Edits to a nanobody against a Planctomycetaceae monooxygenase

The target is an antibiotic biosynthesis monooxygenase from Planctomycetaceae.

Target sequence: MALSELHPLAQEVSAQLGDHQGEFHMLVRFQVRNEHGPQLLNAFKTPITETRKEEGNIGYRVVQLATSQETFVVLEHWRNLAALDSHLKQPYLATLLDNLEPILTEPPAVDVFIEK

Starting nanobody, numbered sequentially along the chain: QVQLQESGGGLVQAGGSLRLSCAASGNRFPPFLMGWYRQAPGKERELVASILSSGVAVYADSVKGRFTISRDNAKNTVYLQMNSLKPEDTAVYYCAAQTYFTIFNSGLSVDGIAYWGQGTQVTVSS

Computed backbone of the complex, before any changes:
Amino acid sequence: MALSELHPLAQEVSAQLGDHQGEFHMLVRFQVRNEHGPQLLNAFKTPITETRKEEGNIGYRVVQLATSQETFVVLEHWRNLAALDSHLKQPYLATLLDNLEPILTEPPAVDVFIEK
Amino acid sequence: QVQLQESGGGLVQAGGSLRLSCAASGNRFPPFLMGWYRQAPGKERELVASILSSGVAVYADSVKGRFTISRDNAKNTVYLQMNSLKPEDTAVYYCAAQTYFTIFNSGLSVDGIAYWGQGTQVTVSS
């Protein structure tokens, strides 16, 4: 698949992966004010359930930083880049981001990791 | 909520150069994606180049090696350096943007772009 055909977030992940093929992990960090933690968690209920049903998803978990109620991270594990690209094009992600937009205090941050 | 203002278009002879600029405003966070699309008379609007906030860039095949996209995140501005211009590059050039919240559904497709500038005319004479 040509780079221009990938979802922009998959383009970003592709750049971080370089020549790596196969499985990878992602950490996607979200920042909210303390009072918005429950709202963030509620917004993730459907995406968690639906993402775990995707053929290419190996893992998908929302966790909170133990030392701060304002920091949440989605721990994602994907079979390959094509699986992530397919996931990013699902309508429940658009709904998720619509719900998160009013409560985020920083842009989402994405880090990509390769299993050692 | 994101407003885009293009500048730098004009008339130039074939083989010449132009530099387009587009400034974004009204956004809470720097746009995740900024880019340039163009529309020639009687044709559909098409991607020319896009660039992510990280610097990852994509180019249409027809402009590779001649055009360079860059951005200055501190100024909320994207640039398109157009060299070796051809009459076929004549079009209205539109600045485009997507936020971290609007990029879902369509990637770089014209139908999925959330924010457009008003366009700037580039005319390349023989």

All structures and binding outcomes here are predicted by computation, not measured.

1. Q: How does R28L+S54G+F104L+L108F, spanning all three CDRs, compare with the starting nanobody?

A: It is predicted to bind far more weakly, so the start remains the best design so far. The binder's R28 hydrogen-bonded to the backbone of target E101 and L104, which a leucine side chain cannot do. The binder's F104 lay against target H7, L9, L88, L93, A94 and L97, a largely hydrophobic patch that the smaller leucine no longer holds. Binder G54 keeps a bond to target E12 through its backbone, and F108 trades target P8 for Q11. The losses at 28 and 104 are plausible causes, but neither is isolated.

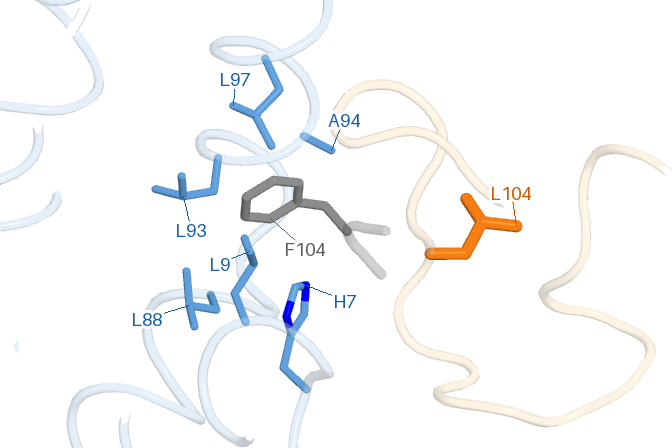
F104L, with the old side chain in gray, the new one in orange, and target H7, L9, L88, L93, A94 and L97 in blue. Here and below, any dashes link polar atoms that lie close in one sampled model; the text goes by what most predictions agree on, which may be fewer bonds.

2. Q: What does F32L+L52F+F101S+I103Y do?

A: The modelled interface deteriorates sharply, and the mutant is dropped. No reliable binding pose emerges, so only the old contacts can be read. The binder's F32, L52 and I103 surrounded target P8, while its F101 covered target L97, E101 and L104. Reshaping the first group while replacing the F101 ring with a small polar serine may disturb too much packing.

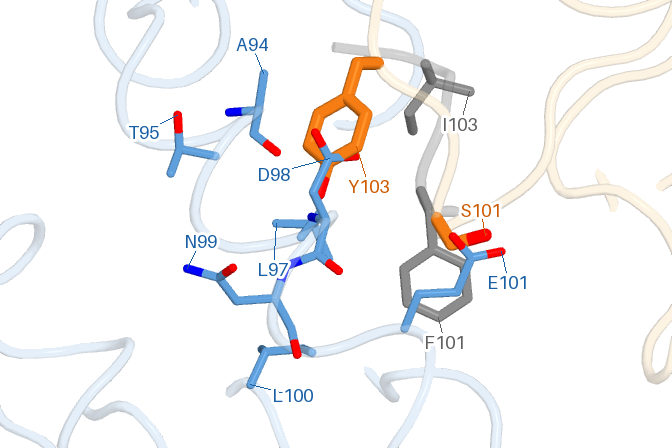
I103Y and F101S near target A94, L97, D98 and E101, with the mutant laid onto the earlier design's pose.

3. Q: How does L52F+F104M, in CDR2 and CDR3, fare?

A: It is expected to hurt and is set aside. The binder's F52 keeps target P8 and E12 and adds Q11, but M104 retains only L97 from the patch that phenylalanine covered. A flexible methionine may be a poor substitute for a broad ring, though the two edits are not separated here.

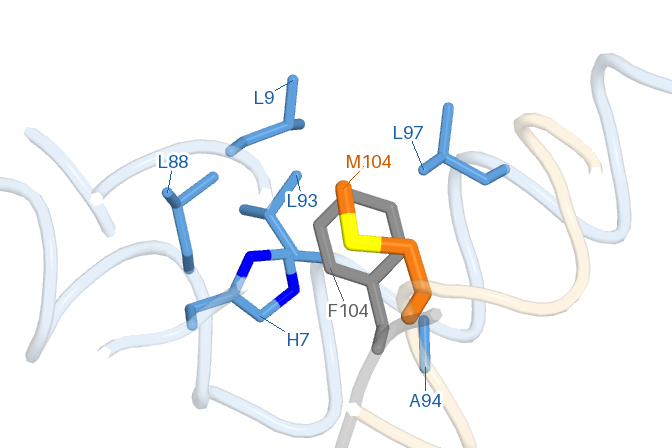
F104M beside target H7, L9, L88, L93, A94 and L97.

4. Q: What comes of the single CDR3 edit Q98N?

A: It is predicted to bind more tightly and becomes the best design so far. Neither glutamine nor the shorter asparagine makes lasting contact with the target. Elsewhere, binder L108 gains a backbone-to-backbone hydrogen bond with target S4, while binder F104 loses target L88, L93 and L97. The loop may settle differently, but these contacts do not clearly explain the gain.

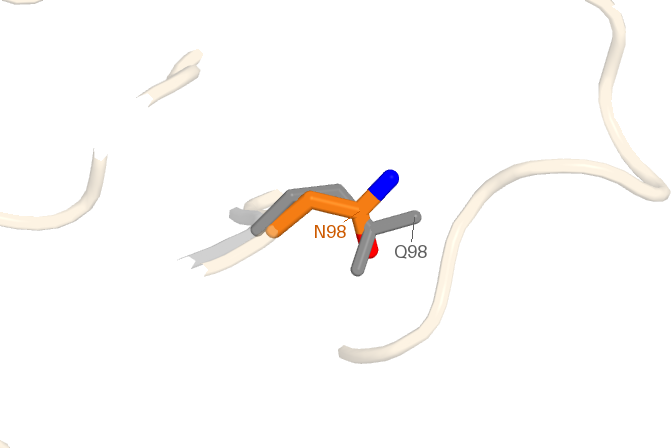
Q98N, with no target residue near enough to draw.

5. Q: With N98 in place, what is the effect of Y100F+N105H in CDR3?

A: The modelled interface improves, and both edits are carried forward. The binder's Y100 rested on target P107 and P108. Lacking the hydroxyl, F100 leaves P107 and meets L9, L97, P108 and V110, nonpolar surroundings that should suit a plain ring. Binder N105 only grazed target K89, whereas H105 hydrogen-bonds to target D98. The binder's F104 also regains L88, L93 and L97, although the backbone bond to target S4 goes. Either edit, or both, could account for the gain.

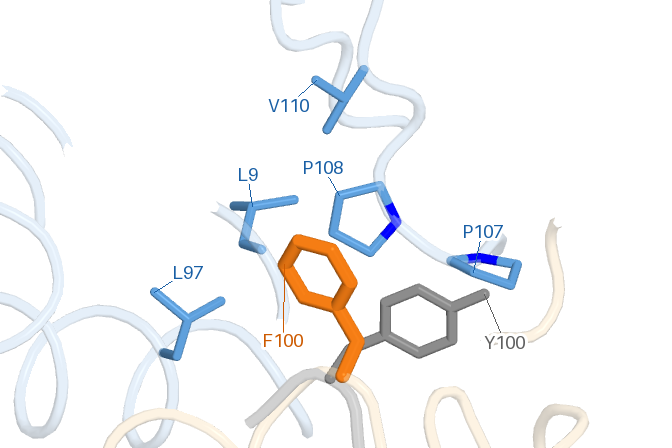
Y100F among target L9, L97, P107, P108 and V110.

6. Q: What happens when F104M is made alone on this design?

A: It is predicted to be harmful, so phenylalanine stays. The binder's ring touched target H7, L88, L93, A94 and L97, and methionine keeps only A94. This isolates position 104 and suggests that being hydrophobic is not enough: the patch seems to favor a flat, rigid side chain that spans it.

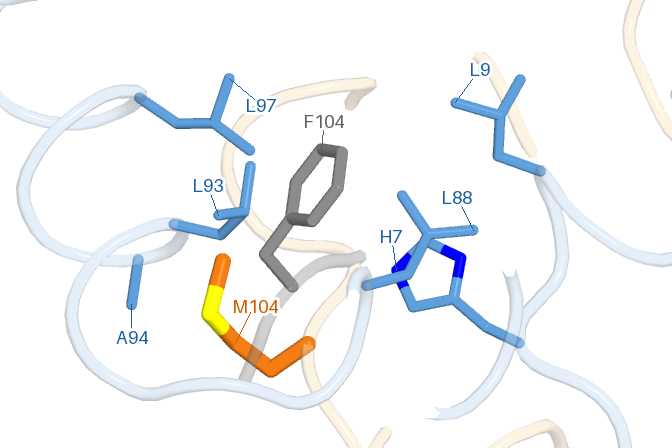
F104M with target H7, L9, L88, L93, A94 and L97.

7. Q: How does the CDR3 combination T102S+S106G+L108P+S109G perform?

A: It is predicted to be helpful, and this mutant is now the best design so far. Binder positions 102, 106 and 109 have no stable target contact before or after. P108 gives up leucine's contact with target S4, while binder L52 picks up target Q11. Glycine permits tight turns and proline restricts the backbone, so the loop may adopt its bound shape more readily. That is an inference, and no one edit can be credited.

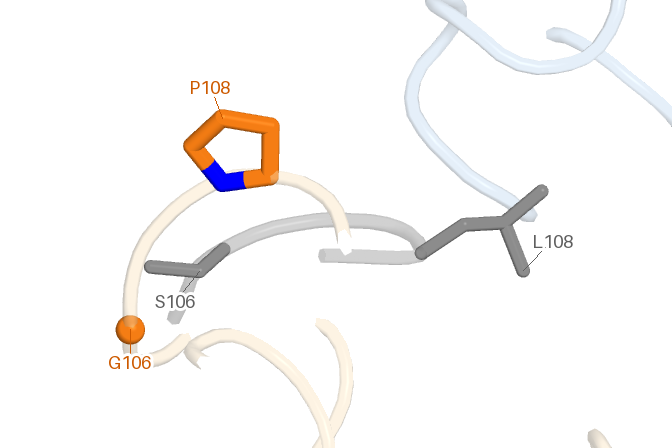
L108P and S106G, with the old binder laid onto the new pose and no target residue near enough to draw.

8. Q: What does the added hydroxyl of F104Y do?

A: It is predicted to be harmless but no better, so F104 is retained. The tyrosine keeps target H7, L93, A94 and L97 and loses L88, while binder F101 gains target P108. Preserving the six-membered ring appears to preserve most of the fit.

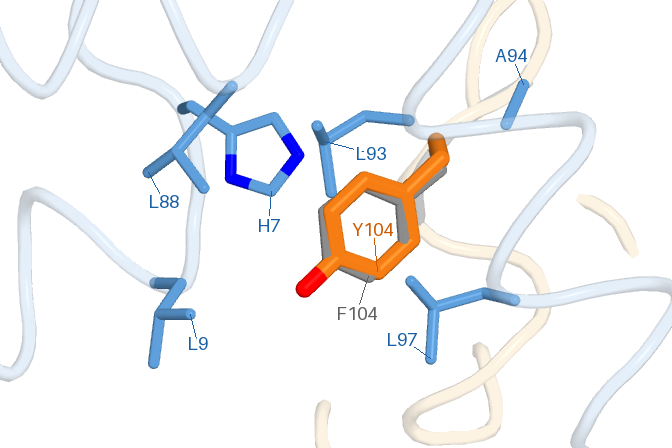
F104Y next to target H7, L9, L88, L93, A94 and L97.

9. Q: What is the result of F29S+F101L+I103L+F104W, in CDR1 and CDR3?

A: This mutant is expected to hurt badly and is discarded. The binder's W104 keeps the phenylalanine's contacts and adds a hydrogen bond to the backbone of target L88. However, binder L103 lacks the backbone bond that I103 made to target H7, and L101 exchanges target L97 for P108. Binder S29 merely brushes target P107, where F29 covered T105 through P107. The binder's R28 also loses its backbone bonds, and its F100 loses target L97. The new bond evidently cannot offset these changes, and tryptophan's own effect remains unknown.

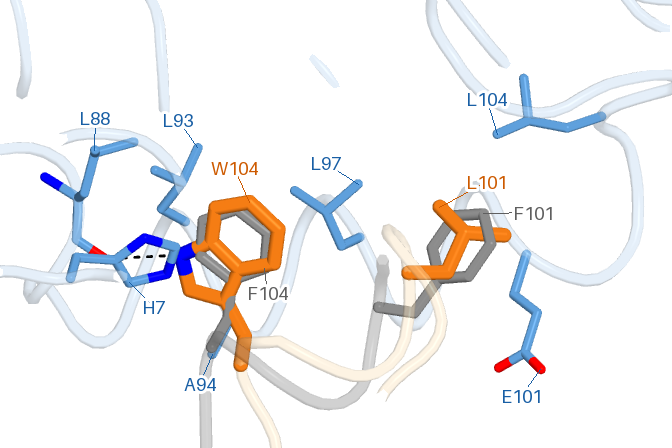
F104W and F101L with target H7, L88, L93, A94, L97, E101 and L104.

10. Q: Where does F32Y+L33D+A57Y+F100G leave the design?

A: It is predicted to bind much more weakly, with no dependable pose, and is not kept. Glycine removes the binder ring that lay on target L9, L97 and P108. Aspartate puts a charge where binder L33 met the nonpolar target P8, which F32 also touched. Binder A57 only skimmed target L3. Lost hydrophobic packing is a reasonable but unconfirmed explanation.

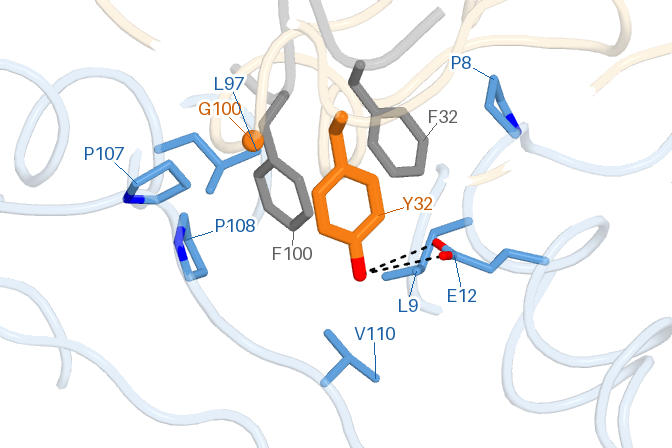
F100G and F32Y near target P8, L9, E12, L97, P107, P108 and V110.

11. Q: How does R28Y+L52N+F101N+F104H compare with the best design so far?

A: The modelled interface deteriorates severely, leaving no trustworthy pose, and the edits are rejected. Tyrosine replaces the binder arginine that bonded to the target backbone. The other edits put polar groups where the binder had packed against target P8, L97 and L93, among others. Burying such groups without hydrogen-bond partners is generally costly, which may apply here.

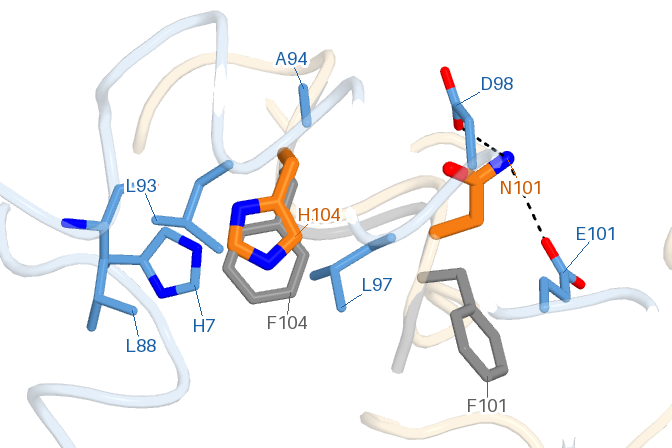
F104H and F101N with target H7, L88, L93, A94, L97, D98 and E101.

12. Q: What follows from F32Y+L52R+A57D+F101P?

A: Predicted binding is far weaker, again without a credible pose, so nothing is carried forward. Arginine at binder position 52 might in principle pair with target E12, but it replaces a leucine that also packed against P8 and Q11. Proline removes the binder's F101 ring from target L97, E101 and L104 and may bend CDR3. The effects of Y32 and D57 cannot be separated from these.

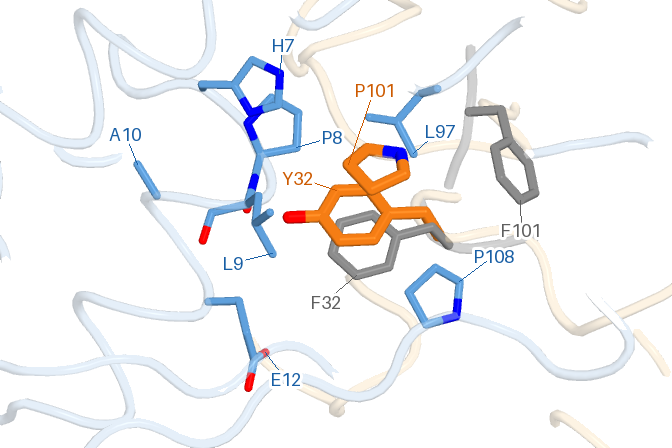
F101P and F32Y near target H7, P8, L9, E12, L97 and P108, with the mutant laid onto the earlier design's pose.

13. Q: What is the effect of P31L+H105S, in CDR1 and CDR3?

A: Predicted binding is about the same, and the best design so far stands. Binder position 31 makes no lasting target contact with either residue. The short S105 hardly reaches target D98, losing the histidine's hydrogen bond. That bond therefore seems dispensable, which hints that F100 mattered more in mutant 5.

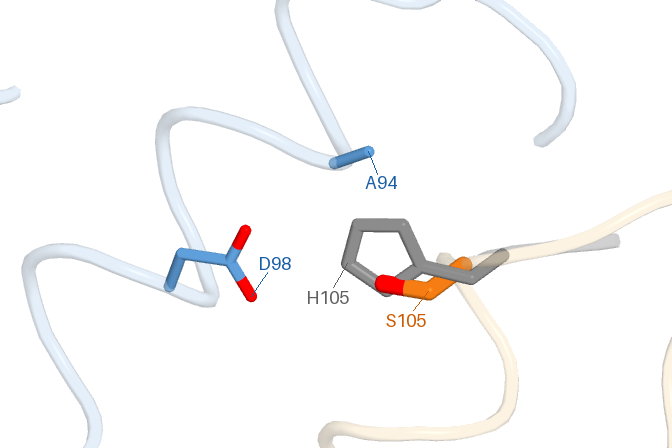
H105S beside target A94 and D98.

14. Q: How does F32V+S54G, in CDR1 and CDR2, turn out?

A: It is predicted to bind more weakly and is passed over. The binder's F32 covered target P8 and L9, which the shorter valine does not hold, and binder L33 also loses P8. Binder G54 still bonds to target E12 through its backbone, while V56 shifts from target A15 to Q11 and E12. Uncovering P8 and L9 seems the likelier cause, although glycine may contribute.

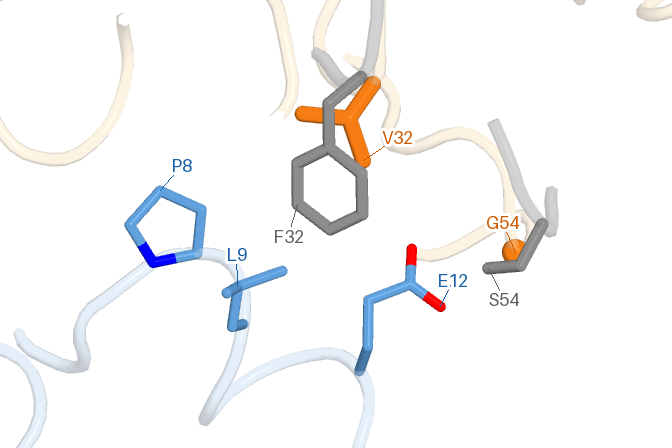
F32V and S54G with target P8, L9 and E12.

15. Q: What does the single CDR1 edit F29N do?

A: It is expected neither to help nor to hurt, so F29 stays. Asparagine keeps target P107 but loses T105 and E106. Binder R28 also loses its bond to target E101, F32 loses target L9 and F104 loses target L88, while F101 gains target P108. The ring at 29 thus appears to add little, despite its contacts.

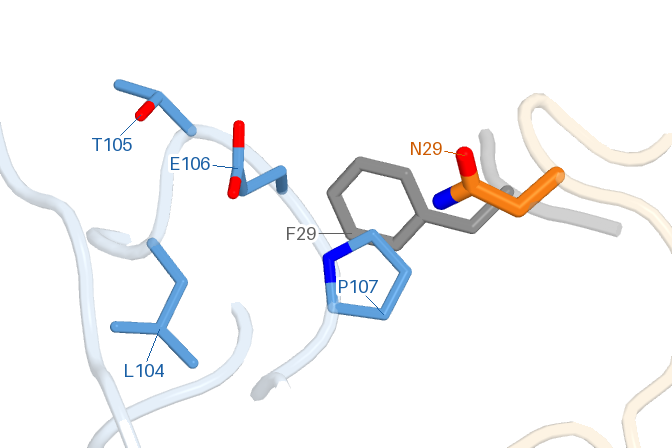
F29N alongside target L104, T105, E106 and P107.

The best design overall is mutant 7, which carries Q98N+Y100F+T102S+N105H+S106G+L108P+S109G and is predicted to bind far more tightly than the start.

Final sequence: QVQLQESGGGLVQAGGSLRLSCAASGNRFPPFLMGWYRQAPGKERELVASILSSGVAVYADSVKGRFTISRDNAKNTVYLQMNSLKPEDTAVYYCAANTFFSIFHGGPGVDGIAYWGQGTQVTVSS

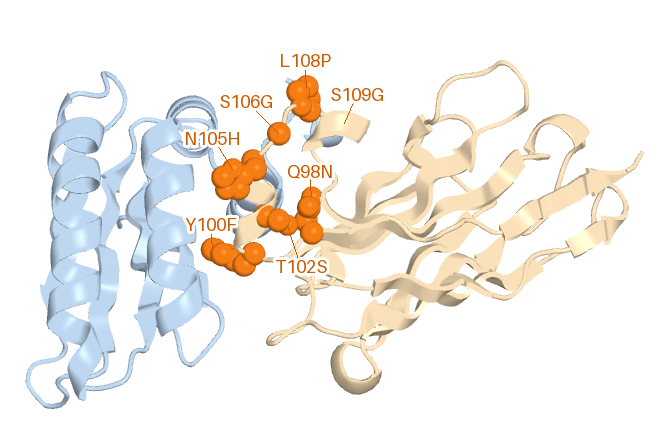
The final complex, with the target in pale blue, the binder in pale orange, and side chains that differ from the start as orange spheres.

The predictions favor a binder that covers this target's hydrophobic surface with rings. The clearest case is phenylalanine or tyrosine at binder position 104, against target H7, L93, A94 and L97. With support only from combined edits, they also favor F100 on target L9, L97 and P108, F101 on target L97, E101 and L104, and F32 on target P8 and L9. Binder L33, L52 and I103 complete the nonpolar cover around P8. The best model keeps hydrogen bonds from binder R28 to the backbone of target E101 and L104, from S54 to target E12, and from the I103 backbone to target H7.

Binder positions 29, 31 and 105 look tolerant, and CDR3 residues that make no contact can still improve predicted binding. The predictions argue against methionine at 104, and against combinations that shrink the central hydrophobic side chains or make them polar or charged.